# Single swaps in a minibinder against a Bacillota 4Fe-4S Mo/W bis-MGD-type domain protein

The target was a 4Fe-4S Mo/W bis-MGD-type domain-containing protein from Bacillota, possibly a single domain of it.

Target sequence: MTRDIICTACPMGCPVTVELGENNAVLSVRGNQCKRGEKYAVAECTNPMRSLTSTVKVKGGVNPLVPVRSAKPVPKHLMLECMKIINAAEVAAPAAIGTVVVENILGTGVDIITTGSCPAKE

Starting minibinder sequence: SRERLVRFLREFDNLEDEEKGSAAYDFFVQFGIEEISRLFQSAGIENEDLYEQLERLREAKGNRRMMFALAFAFFQIVDDEDYRKLAQ

Predicted structure:
Amino acid sequence: MTRDIICTACPMGCPVTVELGENNAVLSVRGNQCKRGEKYAVAECTNPMRSLTSTVKVKGGVNPLVPVRSAKPVPKHLMLECMKIINAAEVAAPAAIGTVVVENILGTGVDIITTGSCPAKE
Amino acid sequence: SRERLVRFLREFDNLEDEEKGSAAYDFFVQFGIEEISRLFQSAGIENEDLYEQLERLREAKGNRRMMFALAFAFFQIVDDEDYRKLAQ
């Protein structure tokens, strides 16, 4: 089967066509303008990586949630399981920016960190 | 409409990370939380994590920064099966 990918490795946004066989084996790559475009398209078809953005519950805070993100992209196929872990997690107020809420999520080597703060209630 | 939701989902995954939050937020403001909920339910989507995110969005009404993060979170957990059910 084939997949059409827009390369985001540079501002040109080159369209690249990737032909996949069984077990996501790459059979061919067409349309790429450079080696970086080829490598990008192969990675996107076989193991896409995505930034994760969400919220985590805050105990005792002025707000019930605080925003979080993944420190680095995580594999797309793990996104739902990552979200389940984050939705079950909780941090105590006061919460500072950059607080690690989940360390090494799902064994990926990626931490989930706060991107906002939340003061404690009085 | 359902077709507008399907087109948004197709485009969302290809946005740069810096654009995803504002695009998701704008879509929820224009489309409405309850209409999105209704469309997912009518498509037979049983992913409880999506409906939990909608509840968090309802609770965060009026808090723009929180709605940005929650809207982003909602669309990033729509999987290929959910998309296909909506696109039928």

All structures and binding outcomes described here were computed predictions, not laboratory measurements.

Mutant 1. A73S gave a predicted loss against the starting design, which served as the initial reference. A73, in the binder's fifth helix, had packed against S54 on a target strand. With serine, no reliable binding pose emerged. A hydroxyl group needs a hydrogen-bond partner to repay the cost of leaving water, and this spot may have offered none. Alanine was kept.

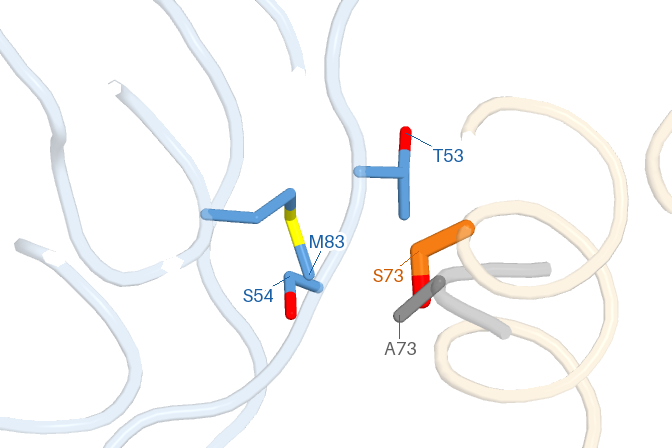
A73S near target T53, S54 and M83, with the old side chain in gray, the new one in orange and target residues in blue. In every panel, a dashed line is a polar contact in that particular model; a bond that most other predictions lack is treated as absent in the text.

Mutant 2. N47P was predicted to be tolerated, performing about as well as the reference. N47 lay in a binder loop and only grazed target L80, while proline made no consistent contact with the target. The loop apparently accommodated the stiffer residue, and the lost touch seemed to count for little. The swap was not adopted.

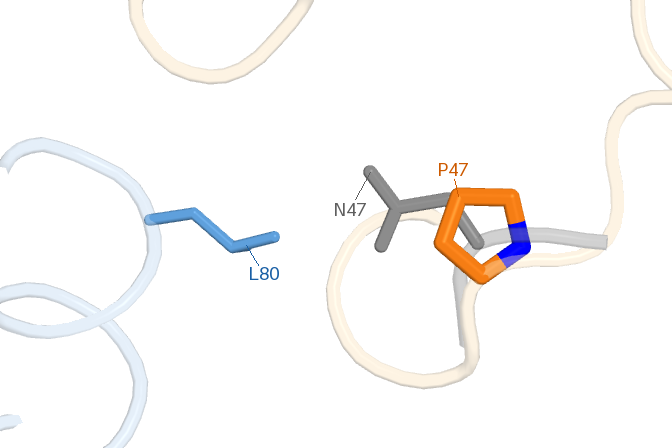
N47P beside target L80.

Mutant 3. With R56V, predicted affinity decreased sharply. From the binder's fourth helix, R56 had hydrogen-bonded to target T55 and to both the side chain and backbone of N87, while packing against target L65 and N87. It did so despite the nearby positive charge of target K57. The valine mutant could not be placed on the target with confidence, probably because a short, nonpolar side chain supplies neither arginine's reach nor its hydrogen-bond donors. The reference stood.

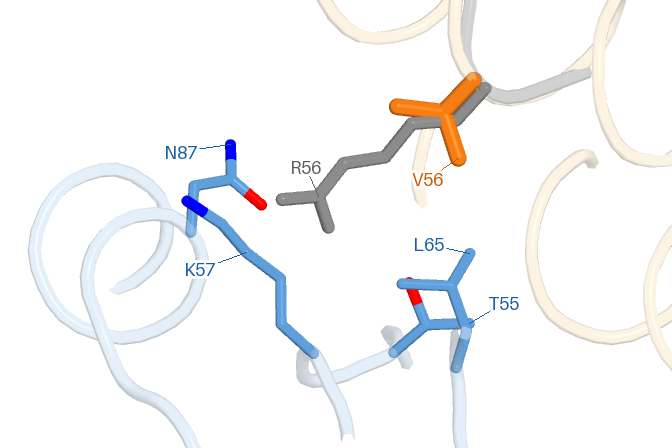
R56V laid onto the earlier design's pose, with target T55, K57, L65 and N87.

Mutant 4. Q76H was predicted to be severely damaging and was discarded. In the binder's fifth helix, Q76 had rested against target L52, T53 and M79 and formed a hydrogen bond to the T53 backbone. Histidine left the binding pose uncertain. Although it can also form hydrogen bonds, its rigid ring may have been unable to reproduce the fit of glutamine's slender chain and terminal amide.

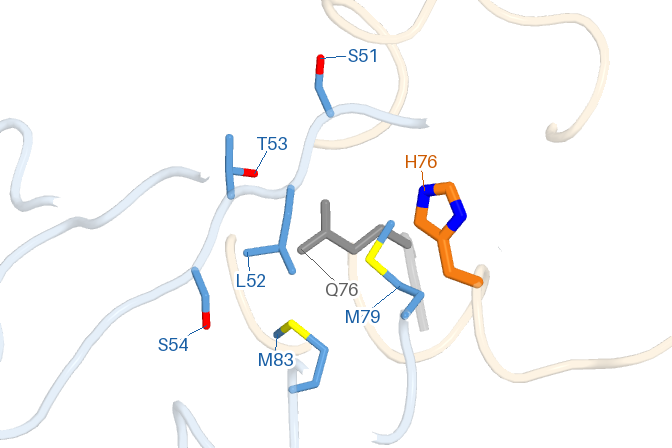
Q76H among target S51, L52, T53, S54, M79 and M83.

Mutant 5. Q76F likewise underperformed in silico by a wide margin, and it yielded no dependable pose. Phenylalanine might seem a good match for the hydrophobic target residues L52 and M79, but it is bulkier than glutamine and its side chain cannot hydrogen-bond to the T53 backbone. Together with histidine, it suggested that this site needed a flexible polar side chain and accepted rings poorly. Glutamine stayed.

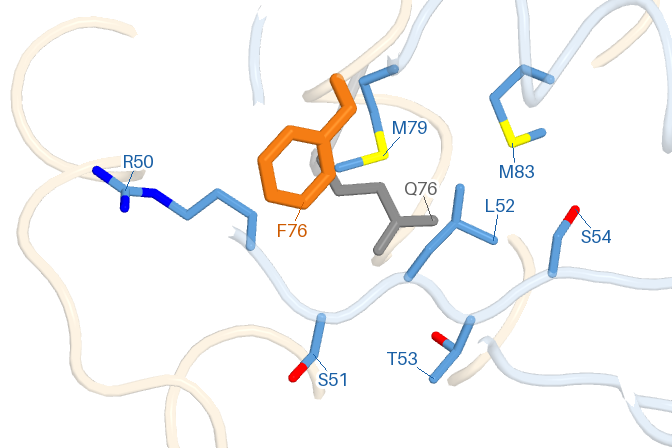
Q76F among target R50, S51, L52, T53, S54, M79 and M83.

Mutant 6. R56L was predicted to destabilize the complex greatly. No trustworthy pose replaced the one in which arginine had bridged target T55 and N87. Leucine reaches farther than valine and could in principle pack on target L65, but it is equally unable to bond with those polar groups. Removing the positive charge near target K57 apparently did not compensate, and R56 was retained.

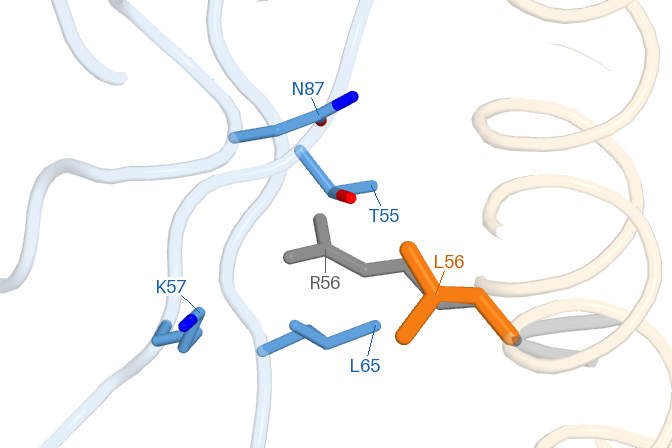
R56L laid onto the earlier design's pose, with target T55, K57, L65 and N87.

Mutant 7. R65T left predicted affinity essentially unchanged. R65, in the binder's fifth helix, had donated a hydrogen bond to the backbone of target T115, whereas the shorter threonine only brushed target P67. This arginine therefore appeared far more dispensable than binder R56, perhaps because water could readily replace its hydrogen bond. The reference remained the starting design.

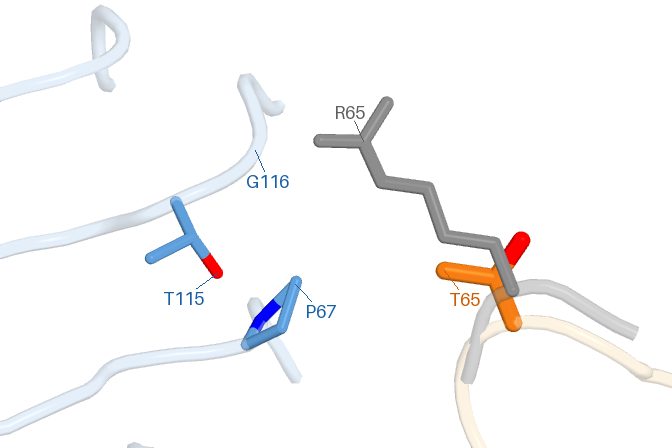
R65T near target P67, T115 and G116.

Mutant 8. M66L produced a predicted gain and became the new reference. In the binder's fifth helix, M66 had spread across target T55, L65, V66 and P67. Leucine packed on target L65 and V66 alone, so broader contact was not the explanation. It may have covered this hydrophobic patch while giving up less flexibility than methionine. Elsewhere, binder D13 was no longer close to the like charge of target E44, though the contribution of that shift was unclear.

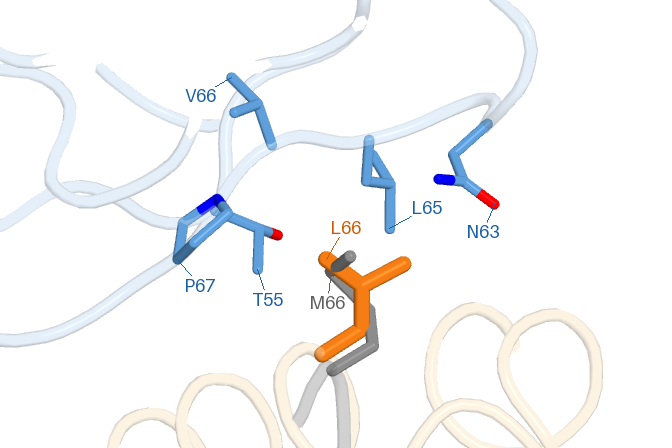
M66L against target T55, N63, L65, V66 and P67.

Mutant 9. A60V outperformed the reference in silico and was carried forward alongside M66L. A60, in the binder's fourth helix, had made no consistent contact with the target, while valine lightly touched target P64 and L65. New packing also appeared between binder E59 and target P64, binder L66 and target N63, and binder A73 and target M83. The extra methyl groups may have extended the hydrophobic contact and helped neighboring residues settle against the target.

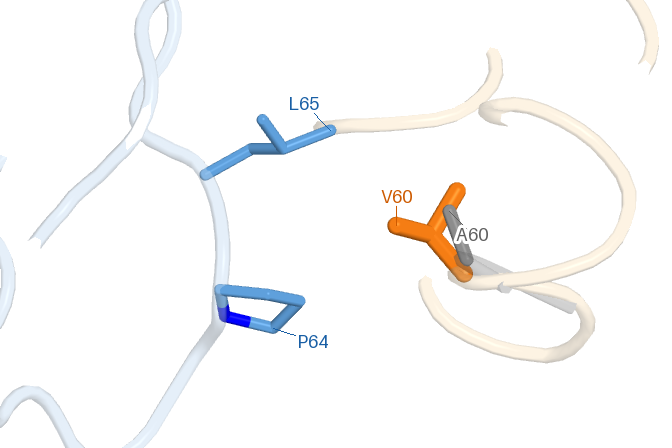
A60V beside target P64 and L65.

Mutant 10. L66I brought neither a clear predicted gain nor a loss. Binder L66 had packed on target N63, L65 and V66, and isoleucine kept N63 and L65 but gave up V66. Binder E59 also lost its packing on target P64, as did binder R65 on target P67. Since these losses had little effect, hydrophobic bulk against target L65 seemed more important than the exact branching of the side chain. Leucine remained in the reference.

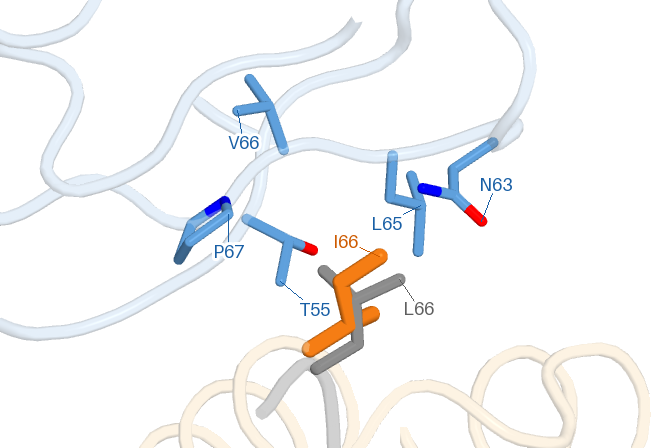
L66I against target T55, N63, L65, V66 and P67.

Mutant 11. A large predicted loss followed A73W. In the reference, binder A73 fitted against target S54 and M83, but with tryptophan no convincing pose was found. The indole ring was probably too large for the space between the binder helix and the target. Given the earlier serine result, this position appeared to require a side chain that was both small and nonpolar, and alanine stayed.

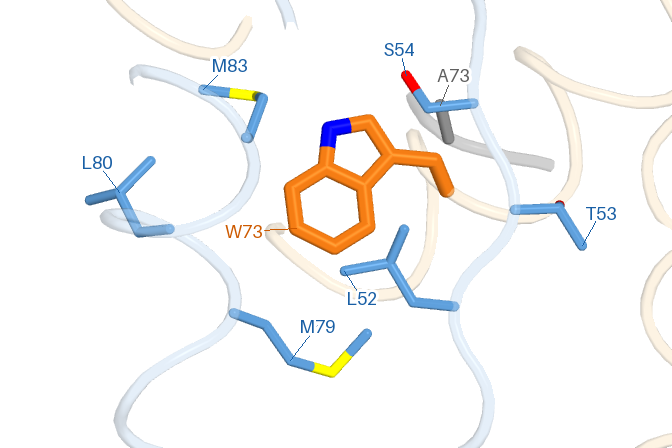
A73W among target L52, T53, S54, M79, L80 and M83.

Mutant 12. R56Q was predicted to be highly damaging and was set aside. Glutamine preserved the packing on target L65 but lost arginine's packing and hydrogen bonds at target N87. The salt bridge from binder D49 to target K84 disappeared too, as did the contact between binder E59 and target P64. Polarity alone was thus insufficient, and arginine's length and guanidinium group were probably what allowed it to engage N87.

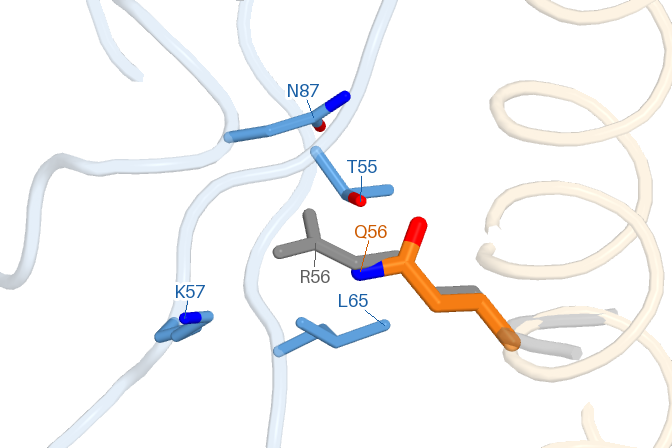
R56Q with target T55, K57, L65 and N87.

Mutant 13. R65K was predicted to be tolerated, with no real advantage. In the current reference, binder R65 simply packed on target P67. Lysine kept that contact and added a hydrogen bond to the backbone of target T115. As with the threonine swap, the presence or absence of this bond made little apparent difference, and the reference was unchanged.

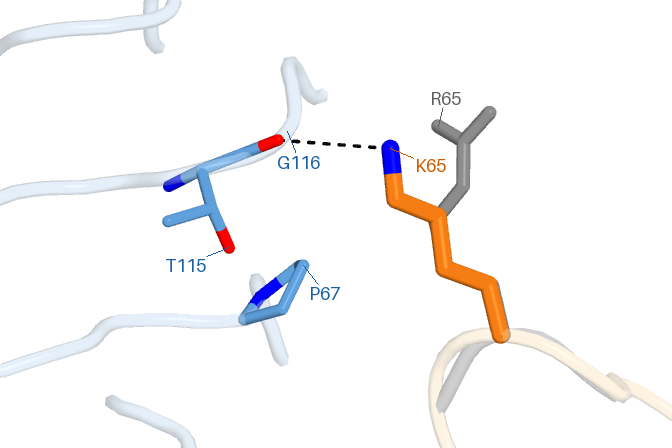
R65K near target P67, T115 and G116.

Mutant 14. Predicted affinity increased with L70T, which joined M66L and A60V in the reference. In the binder's fifth helix, L70 had packed on target T55 and L65, whereas threonine made only slight contact with T55. Binder R56 gained hydrogen bonds to the side chain and backbone of target T55, giving up its bond to the N87 side chain, and binder D49 now bonded to N87. Packing was lost between binder D49 and target K84, and between binder A73 and target M83. The smaller residue may have helped indirectly, by leaving room for R56 to reach T55.

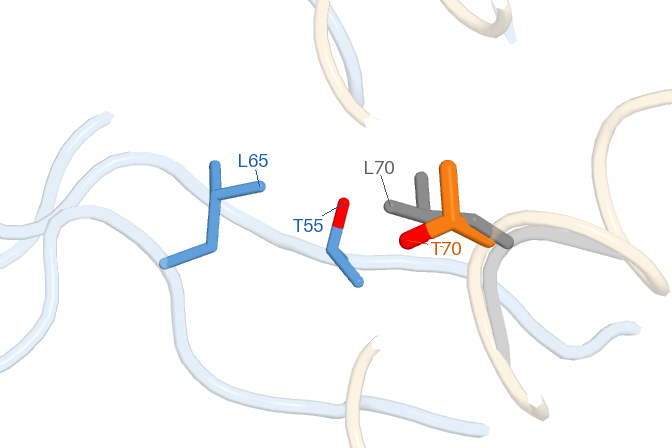
L70T beside target T55 and L65.

Mutant 15. L66A was predicted to destabilize the complex. In this reference, binder L66 covered target N63, L65, V66 and P67, while alanine merely skimmed target T55. Binder A69 picked up some packing on target P67, apparently too little to make up the difference. Unlike isoleucine, alanine probably left the hydrophobic patch poorly covered, so leucine was kept.

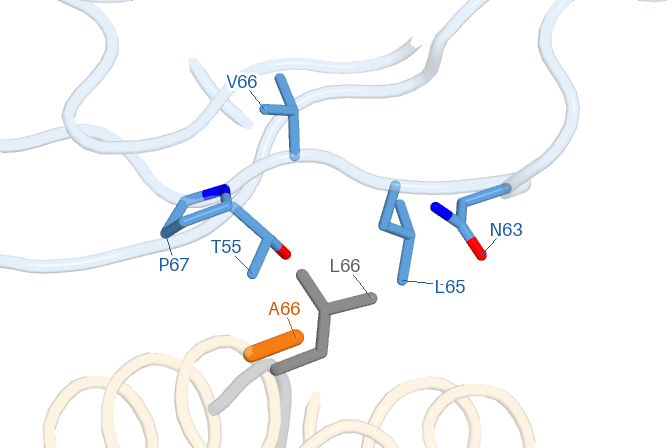
L66A near target T55, N63, L65, V66 and P67.

Mutant 16. R56L, now made in the reference carrying three swaps, again caused a steep predicted loss. This time a pose was obtained, in which leucine packed on target L65 but lacked arginine's hydrogen bonds to target T55 and the N87 backbone. Binder D49 also lost its bond to N87. Renewed packing of binder D49 on target K84 and binder A73 on target M83 did not rescue the mutant. The polar network seemed to outweigh these contacts, and arginine stayed.

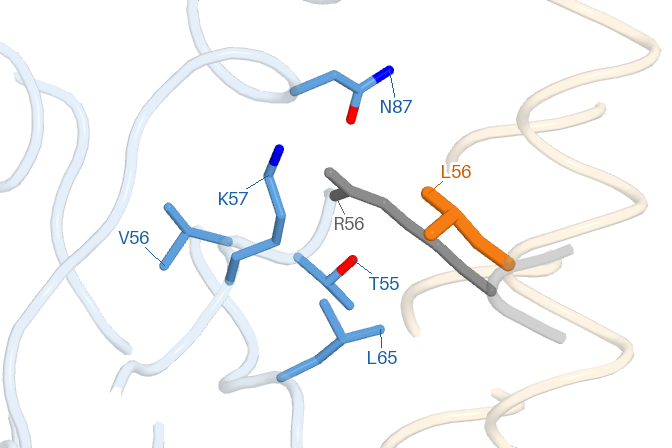
R56L with target T55, V56, K57, L65 and N87.

Mutant 17. F72Y performed on a par with the reference in silico and was not carried forward. At this position in the binder's fifth helix, both rings packed on target T53, and tyrosine's hydroxyl gained no hydrogen bond to the target. Binder D13 again came close to the like charge of target E44 without an evident penalty. The shared aromatic ring presumably supplied the useful contact.

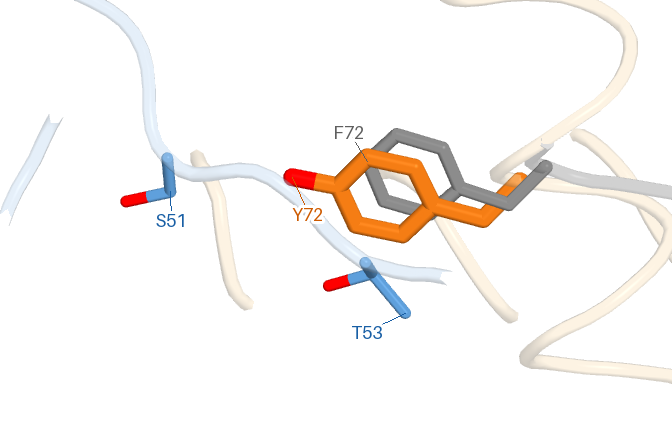
F72Y near target S51 and T53.

The best design overall combined A60V, M66L and L70T. It far outperformed the starting design in silico, and its interface was predicted with confidence.

Final minibinder sequence: SRERLVRFLREFDNLEDEEKGSAAYDFFVQFGIEEISRLFQSAGIENEDLYEQLERLREVKGNRRLMFATAFAFFQIVDDEDYRKLAQ

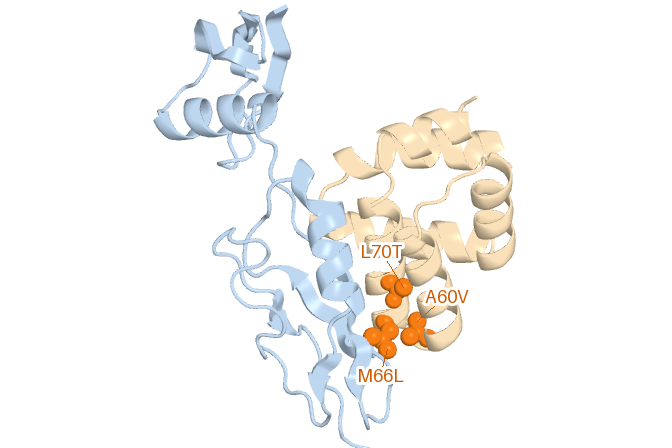
The whole final complex, with the target in pale blue, the binder in pale orange and side chains that differ from the start as orange spheres.

For this target, the predictions favored an interface anchored by binder R56, Q76 and A73. Position 56 needed a long hydrogen-bond donor spanning target T55 and N87, position 76 a flexible amide reaching the target T53 backbone beside L52 and M79, and position 73 a small nonpolar residue against target S54. Around target L65, they favored leucine or isoleucine at binder position 66 and valine at 60, with the smaller threonine at 70 near target T55. Binder position 72 accepted phenylalanine or tyrosine, and positions 47 and 65 tolerated the swaps tried.

Other modelled contacts were never tested by a swap. Binder D13 formed salt bridges with target R50 and K76, and binder D49 with target K84. Binder D17 hydrogen-bonded to target S51, binder D49 and Q53 bonded to target N87, and binder I77 packed on target L80 and M83. The changes that the predictions argued against were shortening or neutralizing binder R56, placing a ring at 76, adding a hydroxyl or a bulky ring at 73, and trimming 66 to alanine.